Researcher: The target is an HPr family phosphocarrier protein from Gilvimarinus: MPQRTVTIVNRKGLHARSAAKLVALGKELPCKVEIHHCDKRADCTSMMALMMLAAGLGTEICVHAEGERAEDALNAVCQLIEAGFDELNEE

The starting design is an antibody Fv: VH: EVQLVQSGAEVKKPGSSVKVSCKASGGTYRNYVVSWVRQAPGQGLEWMGGIIAIYGVANYAQKFQGRVTITADESTSTAYMELSSLRSEDTAVYYCARKGLKPSSSEPSWGQGTLVTVSS VL: NFMLTQPHSVSESPGKTVTISCTRSSGSIGYQSVYWYQQRPGSAPTTVIYRNNERASGVPDRFSGSIDSSSNSASLTISGLKTEDEADYYCQSSANTVLNPVFGGGTKLTVL

How does it sit?

Modeller: Every structure and binding effect here is computed, not measured. Numbering is sequential along each chain; antibody residues are marked heavy or light, and the rest are the target's.

Heavy Ile52 and Tyr55 rest against Leu57, while the third heavy loop reaches Thr7, Val9 and helical Glu82. The light loops meet Cys38, Asp39 and the strand residues Thr5, Gly58 and Glu60.

Researcher: The first step changes heavy leucine 101 to aspartate and heavy proline 103 to alanine. What happens?

Modeller: In the third heavy loop, the leucine touches Thr7 and Val9, its backbone hydrogen-bonding to Thr7, and the proline meets Glu82. Predicted affinity falls sharply, leaving no reliable pose. A charge beside nonpolar Val9 or a looser loop could be responsible.

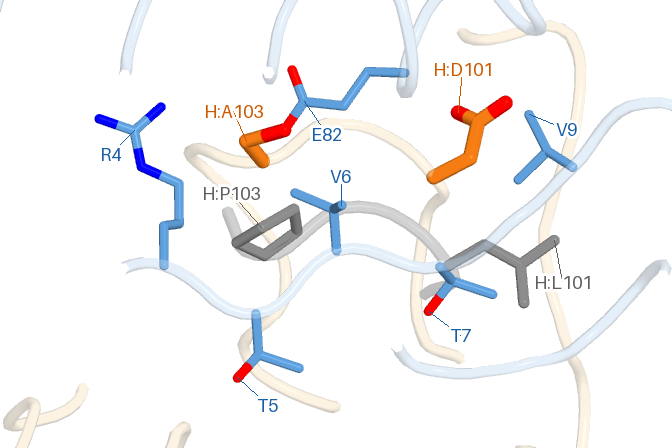
Heavy leucine 101 to aspartate and proline 103 to alanine, with old side chains gray, new ones orange, and target residues including Thr7, Val9 and Glu82 blue. The close-ups each come from a single predicted structure, whose polar contacts are dashed; a bond that most other predictions lack is treated as absent in the text.

Researcher: What about heavy tyrosine 55 to valine with light valine 98 to tyrosine?

Modeller: Heavy Tyr55, in the second loop, hydrogen-bonds to Val9's backbone and lies against Arg11 and Leu57. Light Val98, in the third, pairs backbones with Gly58. The modelled interface deteriorates badly, and without a dependable pose I cannot apportion the blame.

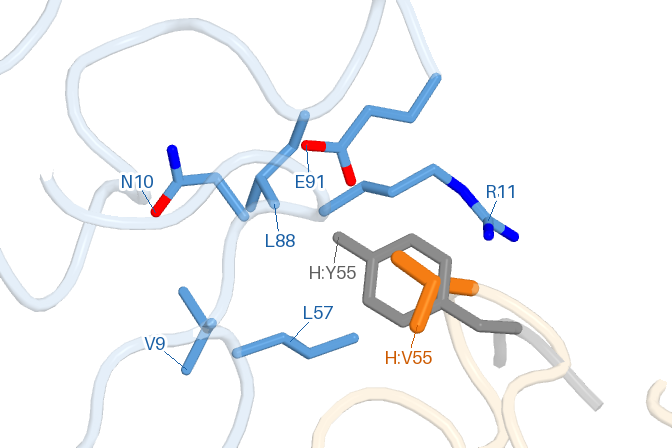
Heavy tyrosine 55 to valine, near Val9, Arg11 and Leu57.

Researcher: And heavy lysine 102 to leucine with light asparagine 96 to glycine?

Modeller: The lysine only grazes Glu82, and the asparagine brushes Gly58 through Glu60. Predicted affinity rises greatly, making this the current lead. Heavy Leu102 settles against Glu82, and light Gly96 forms a backbone hydrogen bond with Glu60's backbone. Heavy Tyr55 gains a bond to Glu91, and light Ser94 replaces light Ser33 in bonding Glu60. Glycine may let the loop approach the strand, though either mutation could carry the gain.

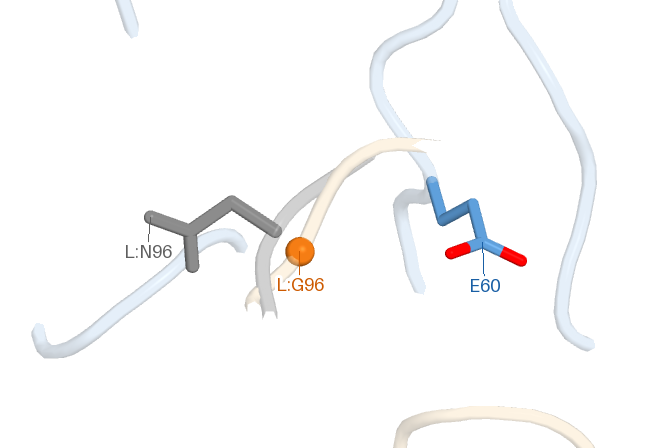
Light asparagine 96 to glycine beside Glu60, with the old binder laid onto the new pose.

Researcher: What does light serine 94 to tyrosine do?

Modeller: This third-loop serine hydrogen-bonds to Glu60. The swap is predicted to be harmless but no better, so serine stays. The ring leans on Glu60 and light Ser33 regains its bonds there, perhaps an even trade.

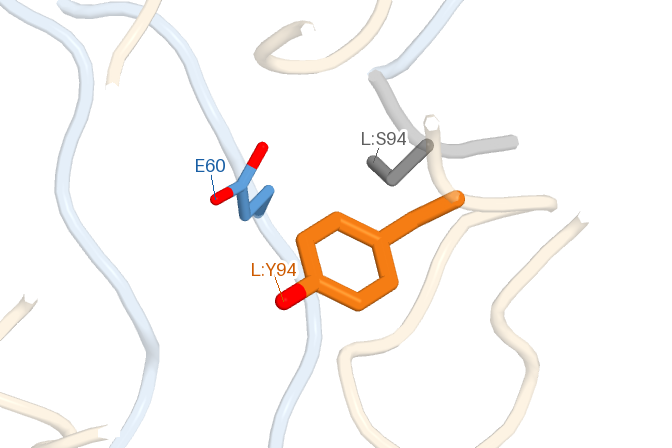
Light serine 94 to tyrosine, beside Glu60.

Researcher: Next is heavy tyrosine 55 to phenylalanine.

Modeller: The tyrosine bonds to Val9's backbone and Glu91. Predicted affinity falls steeply, and no trustworthy pose emerges. Phenylalanine lacks only the hydroxyl, which suggests that group anchors the loop.

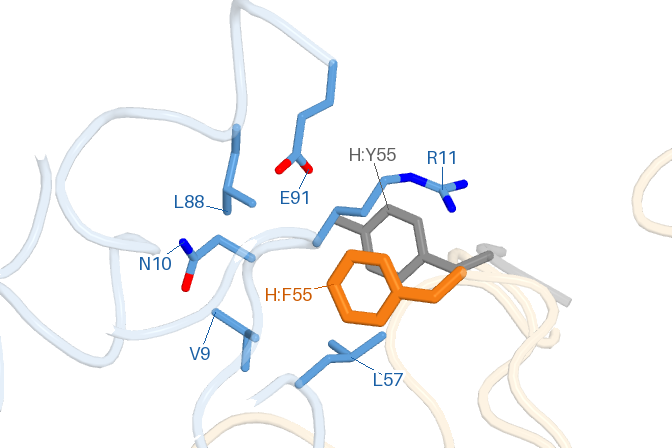
Heavy tyrosine 55 to phenylalanine near Val9 and Glu91, with the variant laid onto the earlier pose.

Researcher: How about light serine 94 to leucine?

Modeller: Again the serine's bond to Glu60 is at stake. The modelled interface improves, and this becomes the current lead. Leucine packs against Glu60 while light Ser33 recovers its bonds. Tyrosine does that too, so leucine's smaller side chain may simply fit better.

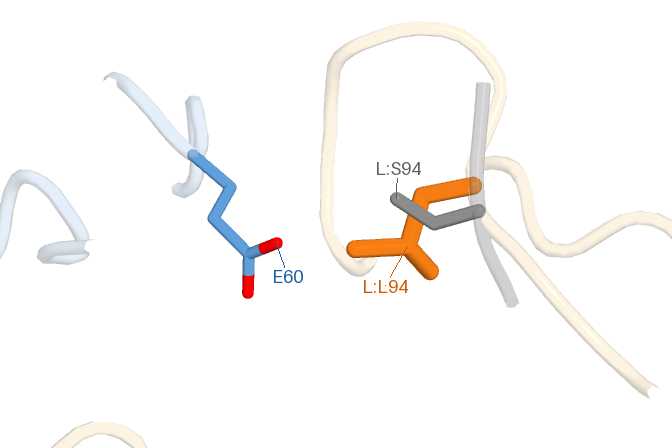
Light serine 94 to leucine, next to Glu60.

Researcher: Then light leucine 94 to histidine?

Modeller: The leucine rests on Glu60. Replacing it this way is predicted to be very harmful. Histidine both touches and hydrogen-bonds to Glu60, so the contacts do not explain the loss.

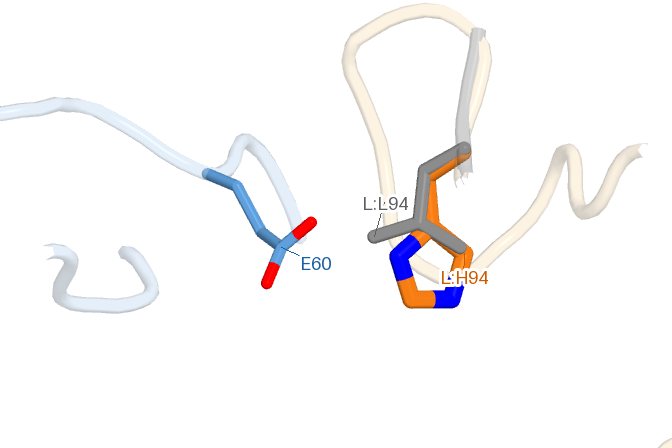
Light leucine 94 to histidine, with Glu60.

Researcher: What does heavy tyrosine 55 to phenylalanine do in this lead?

Modeller: The tyrosine still bonds to Val9 and Glu91. Predicted affinity again falls sharply. This time there is a pose: the ring stays against Arg11 and Leu57 but both hydrogen bonds vanish, implying that packing alone is insufficient.

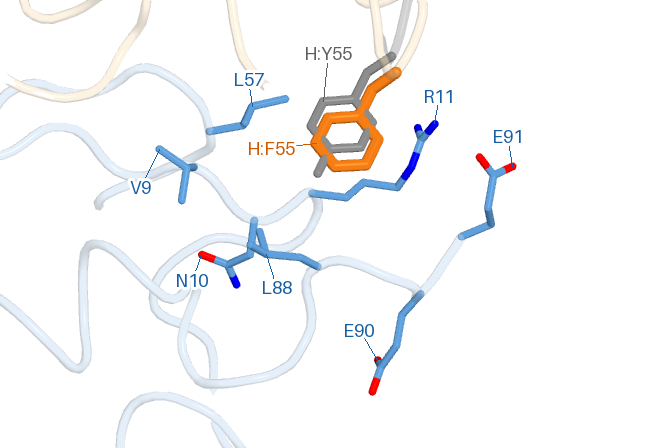
Heavy tyrosine 55 to phenylalanine, among Val9, Arg11, Leu57 and Glu91.

Researcher: And light tyrosine 31 to valine?

Modeller: That first-loop ring covers Cys38 and Asp39. The modelled interface deteriorates. Valine makes a backbone hydrogen bond to Thr5 but loses both contacts, probably because it is too short.

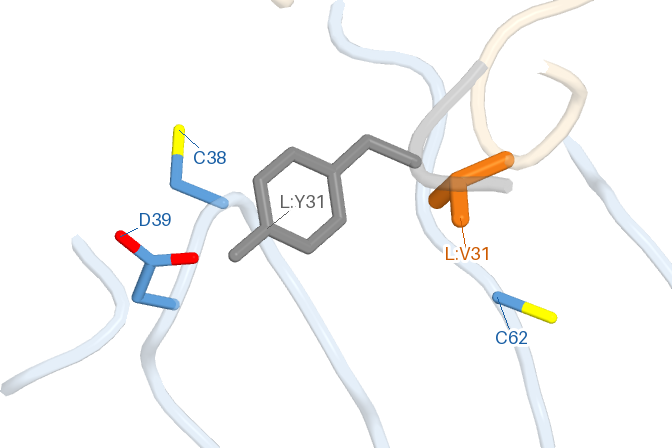
Light tyrosine 31 to valine, near Cys38 and Asp39.

Researcher: The next step pairs heavy leucine 102 to tryptophan with light arginine 51 to asparagine.

Modeller: The leucine sits against Glu82; the second-loop arginine skims Arg4 and Thr5. Together they are predicted to be harmful to change this way. Tryptophan reaches Val9 and bonds to Glu82's backbone, but asparagine finds no steady partner, heavy Tyr55 loses Glu91 and heavy Pro103 leaves Glu82. The bulky ring may displace its neighbours, though neither mutation is isolated.

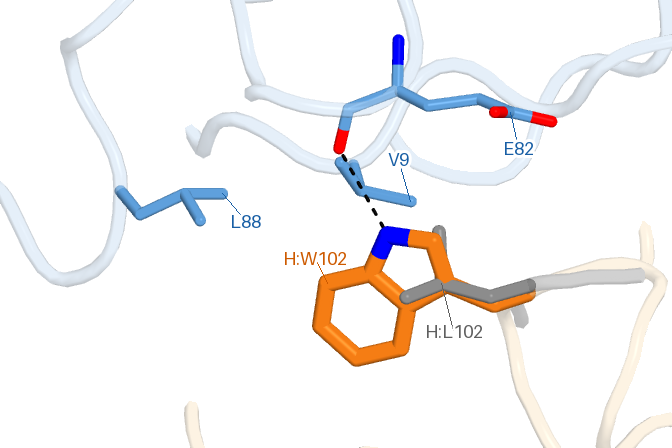
Heavy leucine 102 to tryptophan, with Val9, Glu82 and Leu88.

Researcher: What of heavy tyrosine 55 to leucine with light glutamine 32 to tyrosine?

Modeller: Heavy Tyr55 bridges Val9 and Glu91, while light Gln32 touches Glu60 and bonds to its backbone. Predicted affinity falls a long way. The new light tyrosine bonds to His37 and Cys38's backbone, but the leucine keeps only Arg11 and Leu57. The added bonds apparently cannot repay those lost.

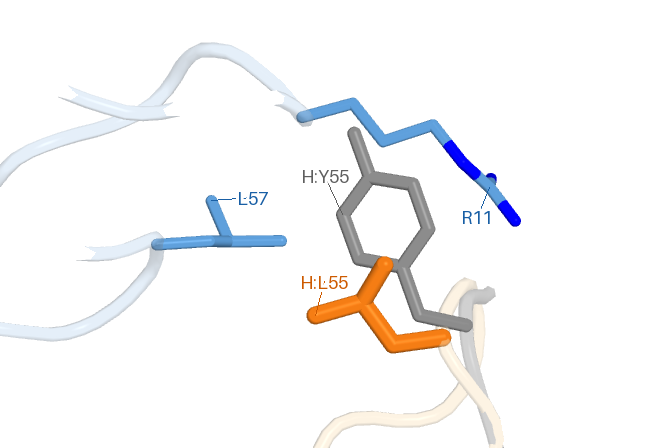
Heavy tyrosine 55 to leucine by Arg11 and Leu57, with the old binder laid onto the new pose.

Researcher: And heavy proline 103 to threonine?

Modeller: The proline lies against Glu82. This mutation is predicted to be helpful and joins the current lead. Threonine hydrogen-bonds to Glu82 through both backbone and side chain, and light Arg51 bonds to Thr5's backbone. Proline has neither an amide hydrogen nor a hydroxyl, so supplying donors to the glutamate likely explains the gain.

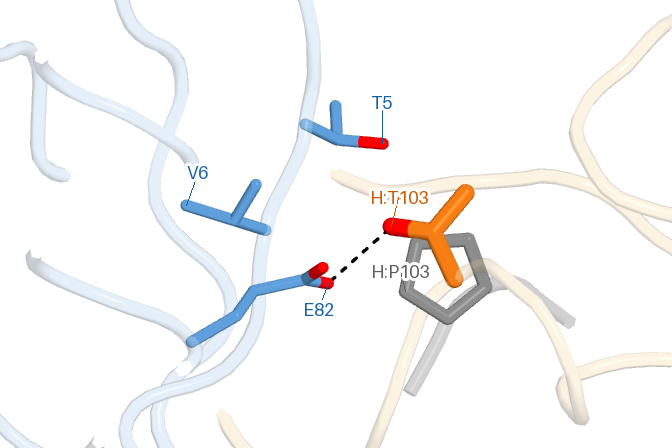
Heavy proline 103 to threonine, near Thr5, Val6 and Glu82.

Researcher: How about light glutamine 32 to glycine with light glycine 96 to glutamate?

Modeller: Both existing residues bond to Glu60's backbone. The modelled interface deteriorates. Their replacements make only glancing contact, and both bonds disappear. Losing the glutamine side chain and placing an acid near Glu60 could each contribute.

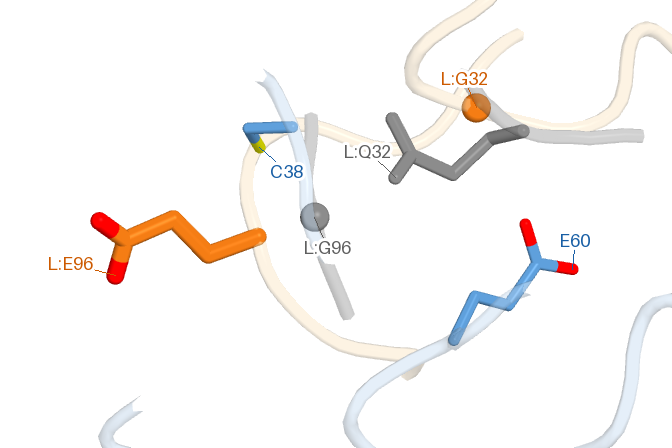
Light glutamine 32 to glycine and glycine 96 to glutamate, with Cys38 and Glu60.

Researcher: Next come heavy isoleucine 52 to glutamine and heavy tyrosine 55 to aspartate.

Modeller: Both touch Leu57, and the tyrosine also engages Val9, Asn10, Arg11 and Glu91. Predicted affinity falls. Each replacement contacts only Leu57, and light Tyr31 leaves Cys38 and Asp39. Aspartate probably lacks the necessary reach, although the glutamine's share is unknown.

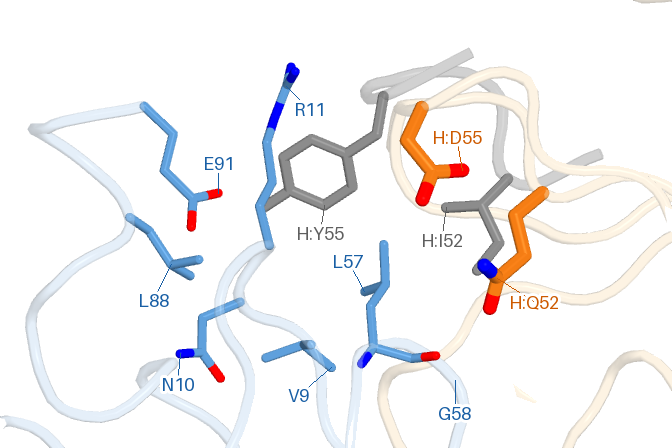
Heavy isoleucine 52 to glutamine and tyrosine 55 to aspartate, around Val9, Arg11, Leu57 and Glu91.

Researcher: And heavy tyrosine 55 to leucine alone?

Modeller: The tyrosine has those same five partners. The change is predicted to be severely harmful. Leucine retains Arg11 and Leu57, but its side chain cannot hydrogen-bond, again pointing to a need for the hydroxyl.

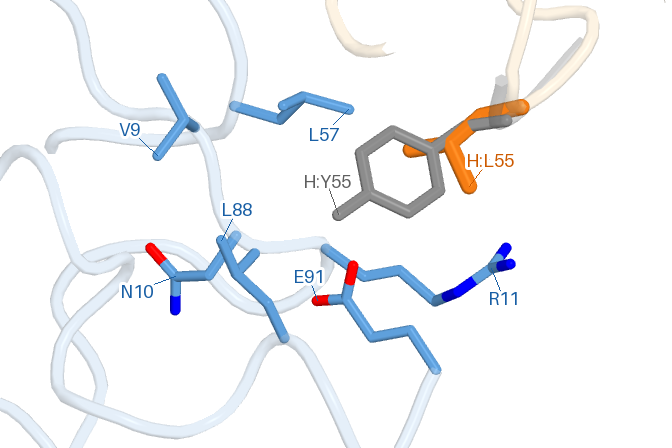
Heavy tyrosine 55 to leucine, amid Val9, Arg11, Leu57 and Glu91.

Researcher: What about heavy leucine 102 to asparagine with light glutamine 32 to arginine?

Modeller: The leucine contacts Glu82, and the glutamine holds Glu60's backbone. With this pair, predicted affinity falls. Asparagine still meets Glu82, but arginine merely brushes His37, Cys38 and Glu60, and heavy Tyr55 loses Glu91. Those lost bonds may matter more than a positive charge near Glu60, but the mutations' effects cannot be separated.

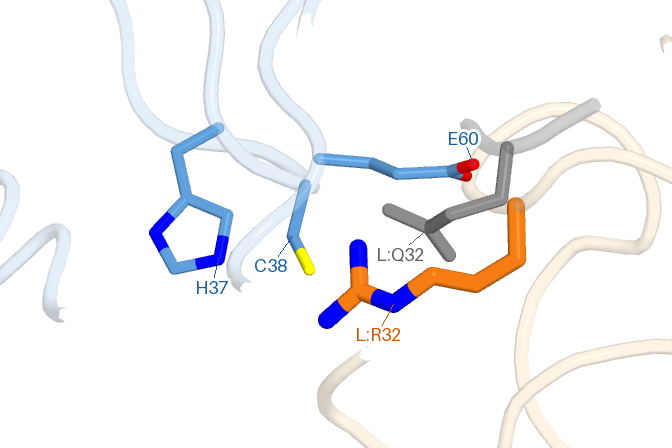
Light glutamine 32 to arginine, near His37, Cys38 and Glu60.

Researcher: Then heavy leucine 102 to tyrosine?

Modeller: The leucine's partner is Glu82. Predicted affinity holds about level, so leucine stays. Tyrosine keeps that contact and adds Val9, suggesting room for a ring but little reward.

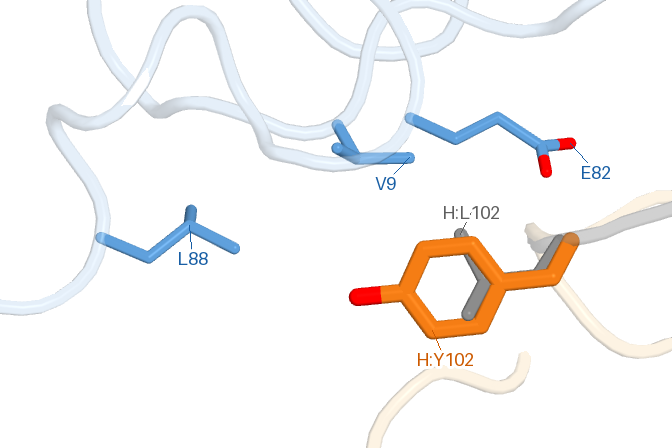
Heavy leucine 102 to tyrosine, beside Val9, Glu82 and Leu88.

Researcher: And light tyrosine 31 to phenylalanine?

Modeller: The tyrosine lies over Cys38 and Asp39. The modelled interface is essentially unchanged, and the current lead stands. Phenylalanine keeps both contacts, so here the ring seems sufficient.

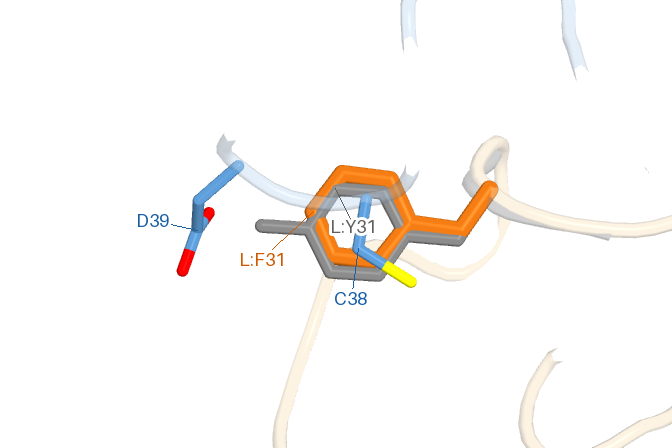
Light tyrosine 31 to phenylalanine, by Cys38 and Asp39.

Researcher: Which design ranks best overall?

Modeller: The one carrying heavy Leu102 and Thr103 with light Leu94 and Gly96. Its modelled interface is confident, and its predicted affinity is far above the start's: VH: EVQLVQSGAEVKKPGSSVKVSCKASGGTYRNYVVSWVRQAPGQGLEWMGGIIAIYGVANYAQKFQGRVTITADESTSTAYMELSSLRSEDTAVYYCARKGLLTSSSEPSWGQGTLVTVSS VL: NFMLTQPHSVSESPGKTVTISCTRSSGSIGYQSVYWYQQRPGSAPTTVIYRNNERASGVPDRFSGSIDSSSNSASLTISGLKTEDEADYYCQSLAGTVLNPVFGGGTKLTVL

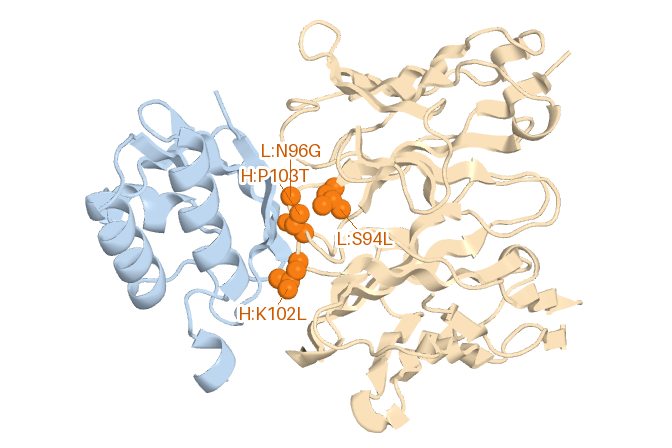
The whole final complex, with the target pale blue, the binder pale orange and side chains differing from the start as orange spheres.

Researcher: What does this target want from a binder?

Modeller: The predictions favor tyrosine at heavy 55 most clearly, its ring against Arg11 and Leu57 and its hydroxyl available to Val9 and Glu91. Facing Glu82, they favor a hydrogen-bond donor such as threonine at heavy 103, beside leucine or tyrosine for packing at heavy 102.

Around Glu60, they favor leucine at light 94, with glutamine at light 32 and glycine at light 96 bonding to the strand's backbone. Those last two preferences, like that for nonpolar heavy Leu101 against Val9, rest on paired mutations. Light 31 does best with an aromatic ring over Cys38 and Asp39, with or without a hydroxyl.

They argue against replacing heavy Tyr55, even with phenylalanine, against histidine at light 94 or valine at light 31, and against giving up the bonds to Glu60's backbone. Extra contacts alone do not reliably raise predicted affinity.